The binder covered a mixed surface on its target, an SRPBCC family protein from Actinomycetota: aromatic and aliphatic side chains from strands and helices, bordered by loops and a few charged groups.

Target sequence: MLRRMDLTKYQHRDSVTVNAAPEAVYAVVADVTRIGELSPVCKRAQWTDDDHTRFTGDNETPERQWTTHCRVDVAEPGKEFAFINCGMDGTHELVRWSYTFAPAGDGTEVTEHWQVLPGYVEYVSGLAPGMDIEELLDGTVPRTKEGIAETLGNLKAVAES

Starting binder, a 90-residue minibinder: MTLRELLNSPSEEFSKSELREKGFKLKFLGKIGEDIRSYQVFDPDSGVLDAVQAVVNKKKKLRIKPLDLDPGYNTFQKADKNFKEVDDDE

Co-folded model of the target and the binder:
């Protein structure tokens, strides 16, 4: 039996207070076609099924473009919207993203949570067997914390506009 | 040629010697079957690297695509100054 990597340190939560009701803030996040207003890298997204359980994200930096396939995990209006990034081939569960919404006075405390999943280890091992996965993940954490803070700031601006 | 330009050339084929002549350093990460290999490609001029997958033809030319291995916001990795090339067994 292969030793499992401990992924508990490859997660992060951050929060922002938004001056809008929980259901209104949820509606911005859960409409995946609005991801381009929130994300520093995902420029657009589109539902790929009529039940709104799967979507693709079109991501872009100055250097490259790629598409990720995602599956909705939780869709509880005003409470939680969560999805799983299944990567470019859609066959491995790589990362869980979650947004929770809690009343805070007349507004909402929104918490974004990012968690690397065991499927990420299988994915990288299959595509790049000699990769030092811990080194890769350790390097990603600081950049992801900054991205989460940016996304939450954009969400606050959009939801309060 | 920058790493960004290399990764945006998915229809181009390069030998490893051509990539090295352009200034890149390569670390072999393994085979994914007979015709597919994985590498880290390092650009010493910019100090960044990325993981790539290469389809290898009969003339040992590589057609390269980036691997999306960053589980966050998928920015370029910064390399250790001591990046070591590793050749694959040909």

A long binder loop lay against the target's Trp66, Trp97, Trp114 and neighboring helices, while binder strands met its Leu127 to Met131 stretch. All structures and binding verdicts here came from computation, not experiment.

## Round 1: Gly30 and Leu67

G30S changed a binder glycine that grazed the target's Pro129, and L67A shortened a leucine resting on the target's Leu127. Predicted affinity was far lower. No reliable pose emerged, so neither mutation could be blamed individually.

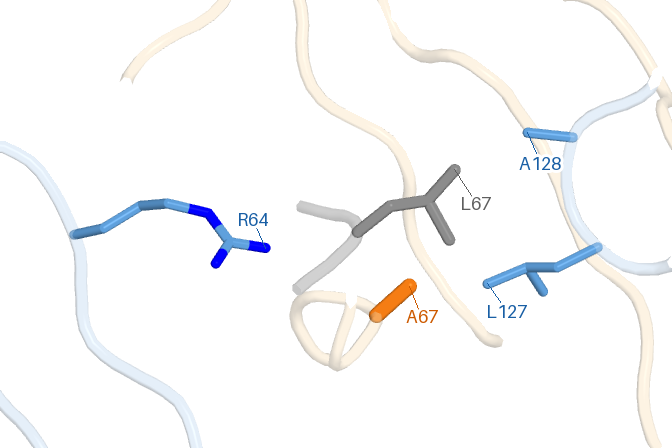
L67A near Arg64, Leu127 and Ala128, with the old side chain gray, the new one orange and target residues blue. Each close-up shows one of several predicted models, with close polar atoms joined by dashes; the discussion ignores those that don't recur across predictions.

## Round 2: Arg4, Pro71 and Tyr73

R4N, P71W and Y73L came together. On the target, Arg4 had touched Glu63, Pro71 had hydrogen-bonded through its backbone to Trp114, and Tyr73 had sat among Pro40, Val41, Trp97 and Ile148, bonding to Thr151.

This was a much poorer predicted binder. The pose shifted: Trp71 moved against the target's Trp66 and Trp97, Leu73 met its Val95 and Tyr120, and Asn4 scarcely reached Glu63. The loop probably no longer fitted its original pocket.

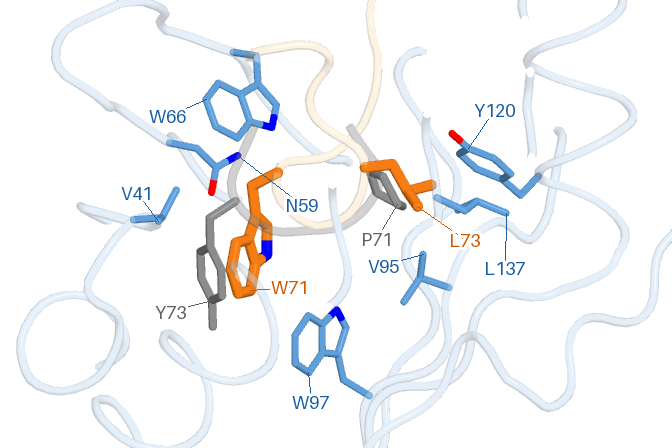
Y73L and P71W, old binder overlaid on the new pose, with target Val41, Trp66, Val95, Trp97 and Tyr120.

## Round 3: Gly72, Tyr73 and Gln77

G72T, Y73N and Q77V replaced a glycine skimming the target's Trp114, the pocket tyrosine, and a glutamine lying on the target's Leu136. The combination was computed to be unfavorable. Thr72 gained packing on the target's Trp114, Thr140 and Thr144, but Asn73 and Val77 made only glancing contacts. Asparagine was likely too small and polar to replace the ring.

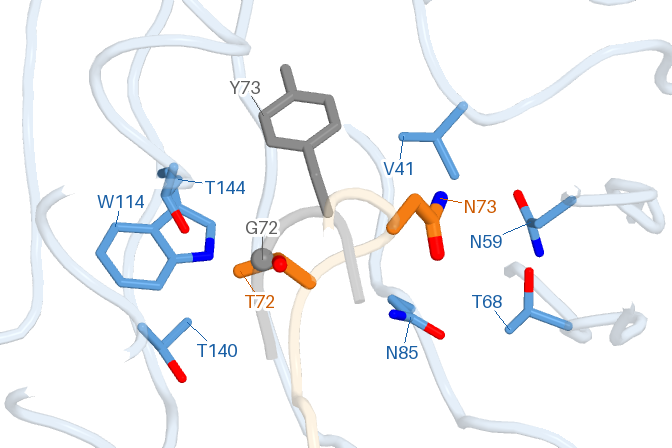
Y73N and G72T near target Val41, Asn59, Trp114, Thr140 and Thr144.

## Round 4: Ala51 and Asn74

A51S altered a residue barely reaching the target's Met131, while N74G removed a side chain that bonded to its Arg64 and leaned on its Trp66. Predicted affinity was higher, and this became the best design so far.

Both new residues made little contact. The binder's Asp68 gained a backbone bond to the target's Tyr123, although Asp70 lost its bonds to the target's Thr140 and Arg143. Glycine may have let the loop relax, but the contacts did not settle the matter.

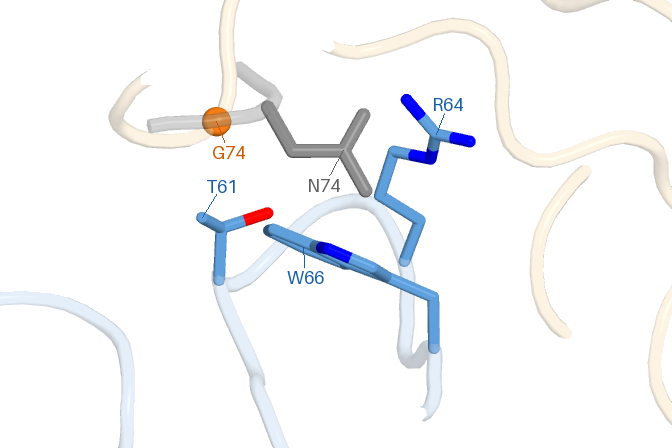
N74G beside target Thr61, Arg64 and Trp66.

## Round 5: Lys31 and Val48

Before K31T and V48I, the lysine had brushed the target's Pro129 and the valine had rested on its Glu63. Predicted affinity was essentially unchanged, and neither mutation was kept. Thr31 and Ile48 repeated those contacts, suggesting tolerant positions.

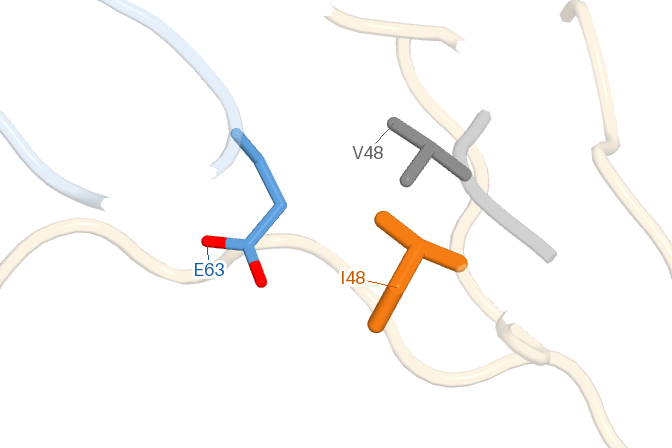
V48I next to target Glu63.

## Round 6: Leu29, Lys31 and Asp68

Here the mutations were L29V, K31Y and D68N. Leu29 had packed on the target's Ala128 and Met131 and paired backbones with its Gly130. Lys31 had grazed the target's Pro129, and Asp68 had formed a salt bridge with its Arg64.

The design was inferior by the score. Val29 kept only packing on Gly130, Tyr31 added little, and Asn68 held Arg64 by a hydrogen bond. A loosened strand contact was one plausible cause.

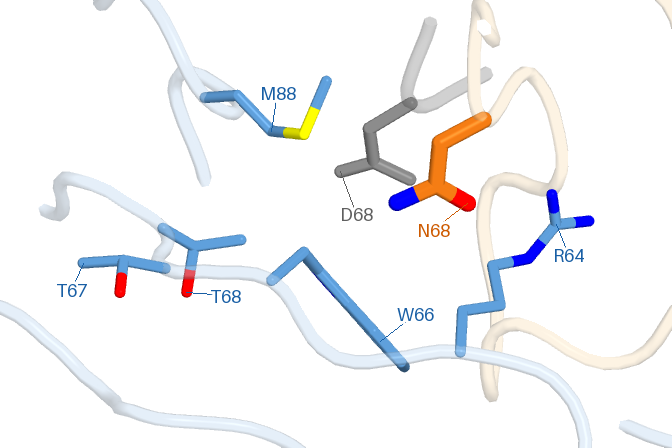
D68N with target Arg64, Trp66 and Met88.

## Round 7: Leu29 and Leu67

L29F and L67F put rings in place of leucines that lay on the target's Met131 and Leu127, respectively. The pair was computed to be strongly unfavorable. Both phenylalanines kept the old contacts, though the binder's Ile32 left the target's Pro129 and Asp68 lost its bond to the target's Tyr123. These small changes hardly explained so large a drop.

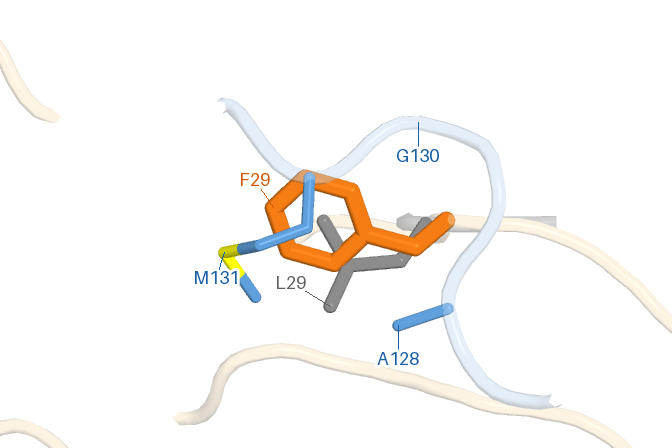
L29F against target Ala128, Gly130 and Met131.

## Round 8: Pro71 and Tyr73

P71L and Y73R changed the proline packed against the target's Tyr120, Leu137 and Thr140, and the tyrosine now bonded to its Glu112 and Thr151. Predicted affinity was much lower. Leu71 lost the backbone bond to the target's Trp114, and Arg73 lay beside the target's Arg143. An emptied pocket and repulsion between like charges probably both contributed.

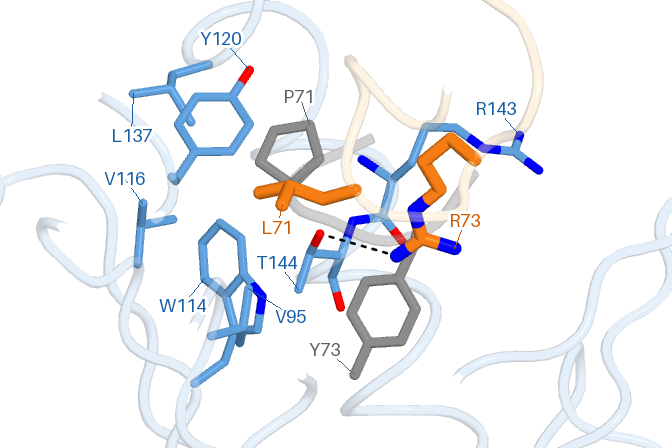
Y73R and P71L, old binder overlaid on the new pose, with target Val95, Trp114, Tyr120 and Arg143.

## Round 9: Ile32, Asp68 and Pro71

I32R, D68N and P71R replaced residues that engaged, in turn, the target's Leu127 and Pro129, its Arg64, and its Trp114. By the score, the result was far inferior. The pose moved, Arg32 retained only Leu127, Asn68 turned toward the target's Met88, and Arg71 found no stable partner. A long, charged side chain seemed ill suited to proline's largely nonpolar site.

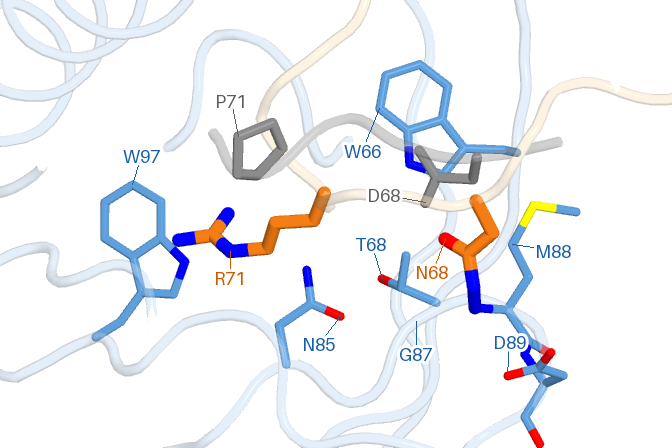
D68N and P71R near target Trp66, Gly87, Met88 and Trp97.

## Round 10: Leu29 and Gly30

L29F and G30S altered neighbors that ran along the target's Ala128 to Met131 loop. A far poorer predicted binder resulted. Ser30 bonded to the backbone of the target's Pro129, but Phe29 touched only Met131 and lost the backbone pairing with Gly130. Added bulk may have disturbed the strand's close fit.

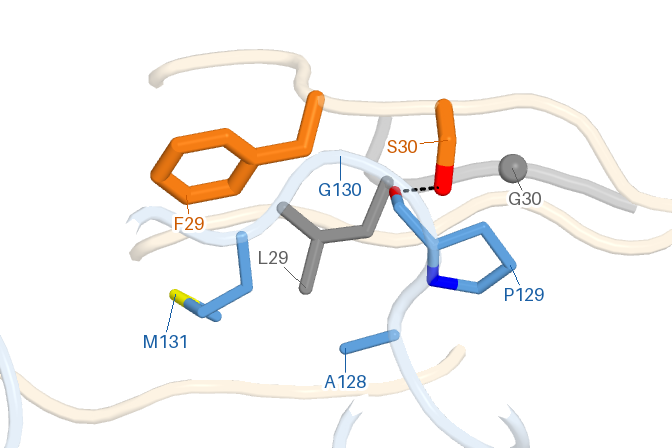
L29F and G30S along target Ala128, Pro129, Gly130 and Met131.

## Round 11: Asn8, Ser38 and Asp68

N8Q, S38V and D68Q were tested together. Asn8 had skimmed the target's Gln65, Ser38 had bonded to its Leu127 backbone, and Asp68 had paired with its Arg64. The trio was computed to be favorable and was carried forward.

Gln8 had no lasting contact, Val38 packed on Leu127, and Gln68 lay on the target's Arg64 and Trp66. The binder's Asp70 and Pro71 regained the target's Thr140 and Val116, respectively. Nonpolar packing and a better seated loop may have outweighed the lost salt bridge.

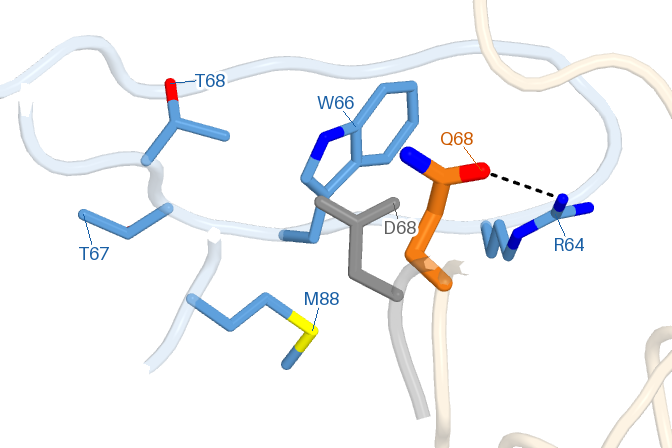
D68Q beside target Arg64, Trp66 and Met88.

## Round 12: Pro66 and Leu67

P66Q and L67V changed binder residues only lightly touching the target, at Met88 and at Tyr123 and Leu127. Predicted affinity came out far lower. Gln66 packed on the target's Arg64 and Val67 bonded to it through the backbone, but the binder's Leu29 lost its pairing with the target's Gly130. The original residues perhaps served to shape the loop.

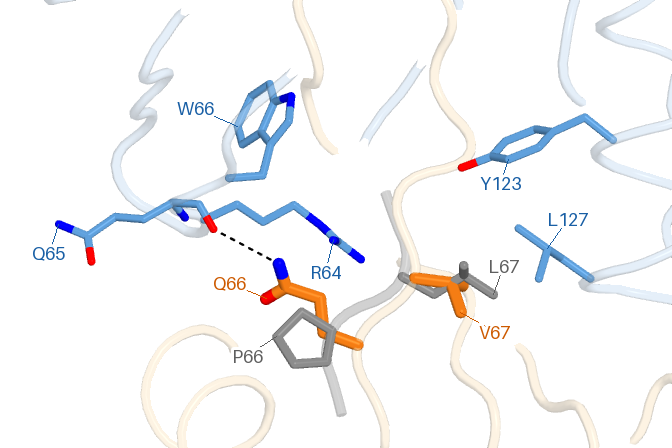
P66Q and L67V with target Arg64, Gln65, Tyr123 and Leu127.

## Round 13: Leu29 and Asp70

L29E charged the leucine lying on the target's Ala128, Gly130 and Met131, and D70E lengthened the aspartate bonded to its Thr140. The variant was markedly inferior by the score. Glu70 kept that bond and added a salt bridge to the target's Arg64, but Glu29 lost both close packing and backbone pairing. A carboxylate probably suited that nonpolar patch poorly.

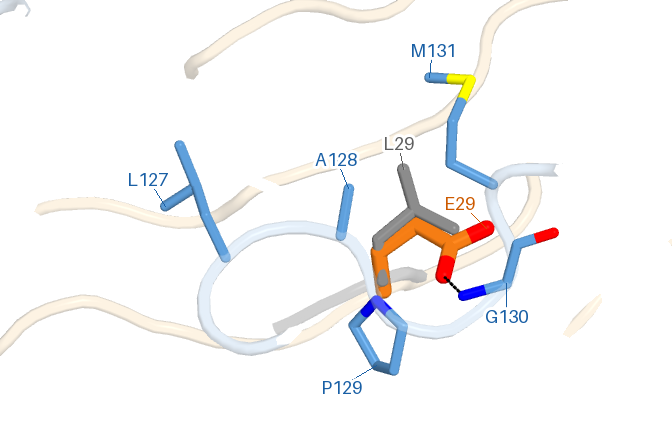
L29E, old binder overlaid on the new pose, with target Ala128, Gly130 and Met131.

## Round 14: Ser51 and Phe76

S51A restored the original residue at a position grazing the target's Met131, and F76L replaced a ring lying on its Glu63 and Arg64. This better predicted binder became the best design so far. Ala51 remained peripheral and Leu76 kept only Glu63. The binder's Gln8 gained a bond to the target's Pro62 backbone, and Leu69 reached the target's Val124. The smaller leucine may have allowed closer seating.

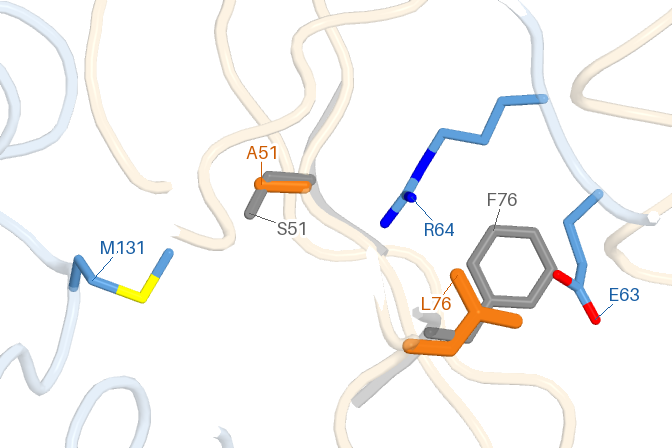
F76L and S51A with target Glu63, Arg64 and Met131.

## Round 15: Arg4 and Gln40

R4I and Q40L replaced an arginine bonded to the target's Pro62 backbone and a glutamine lying on its Met131. Predicted affinity was much lower. Leu40 still met Met131, while Ile4 touched only the target's Glu63. Losing the hydrogen bond and a positive charge near that glutamate was a likely cost.

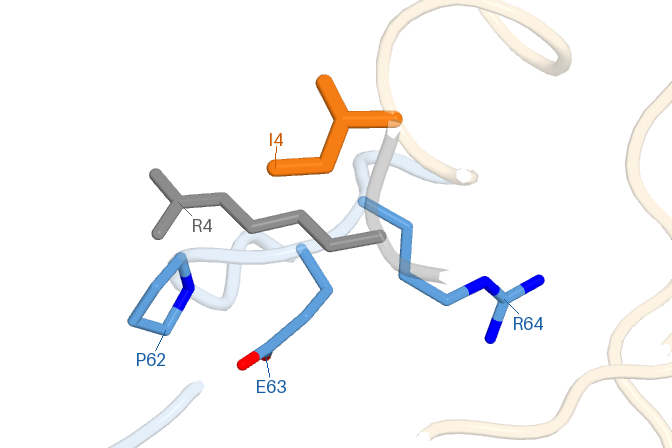
R4I near target Pro62, Glu63 and Arg64.

## What the target wanted

The overall best design came from round 14 and carried N8Q, S38V, D68Q, N74G and F76L. It was a far better predicted binder than the start, with a confidently modelled interface.

Final sequence: MTLRELLQSPSEEFSKSELREKGFKLKFLGKIGEDIRVYQVFDPDSGVLDAVQAVVNKKKKLRIKPLQLDPGYGTLQKADKNFKEVDDDE

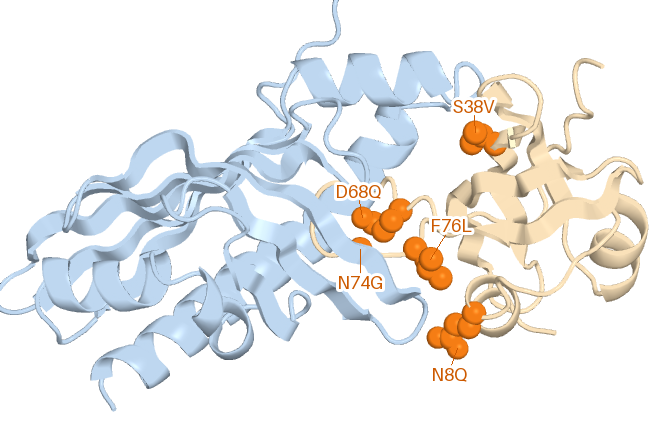
The final complex, target pale blue and binder pale orange, with side chains that differ from the start as orange spheres.

Since mutations always came in groups, individual preferences remained inferences. The predictions favored a loop anchored by compact Pro71 near the target's Trp114 and Tyr120, and by Tyr73, whose ring met the target's Val41 and Trp97 while bonding to its Glu112 and Thr151. They also favored medium-sized nonpolar side chains along the target's Leu127 to Met131 stretch, supplied by binder Leu29, Ile32 and Val38, with Leu29 pairing backbones with Gly130.

Around the target's Pro62 to Trp66, the preferred binder offered hydrogen-bond donors at Arg4 and Gln8, an acid at Asp50, neutral Gln68, flexible Gly74 and aliphatic Leu76. The predictions argued against replacing binder Leu29, Gly30, Leu67, Pro71 or Tyr73, placing positive charge beside the target's Arg143, or gaining a polar contact at the expense of the anchoring ones.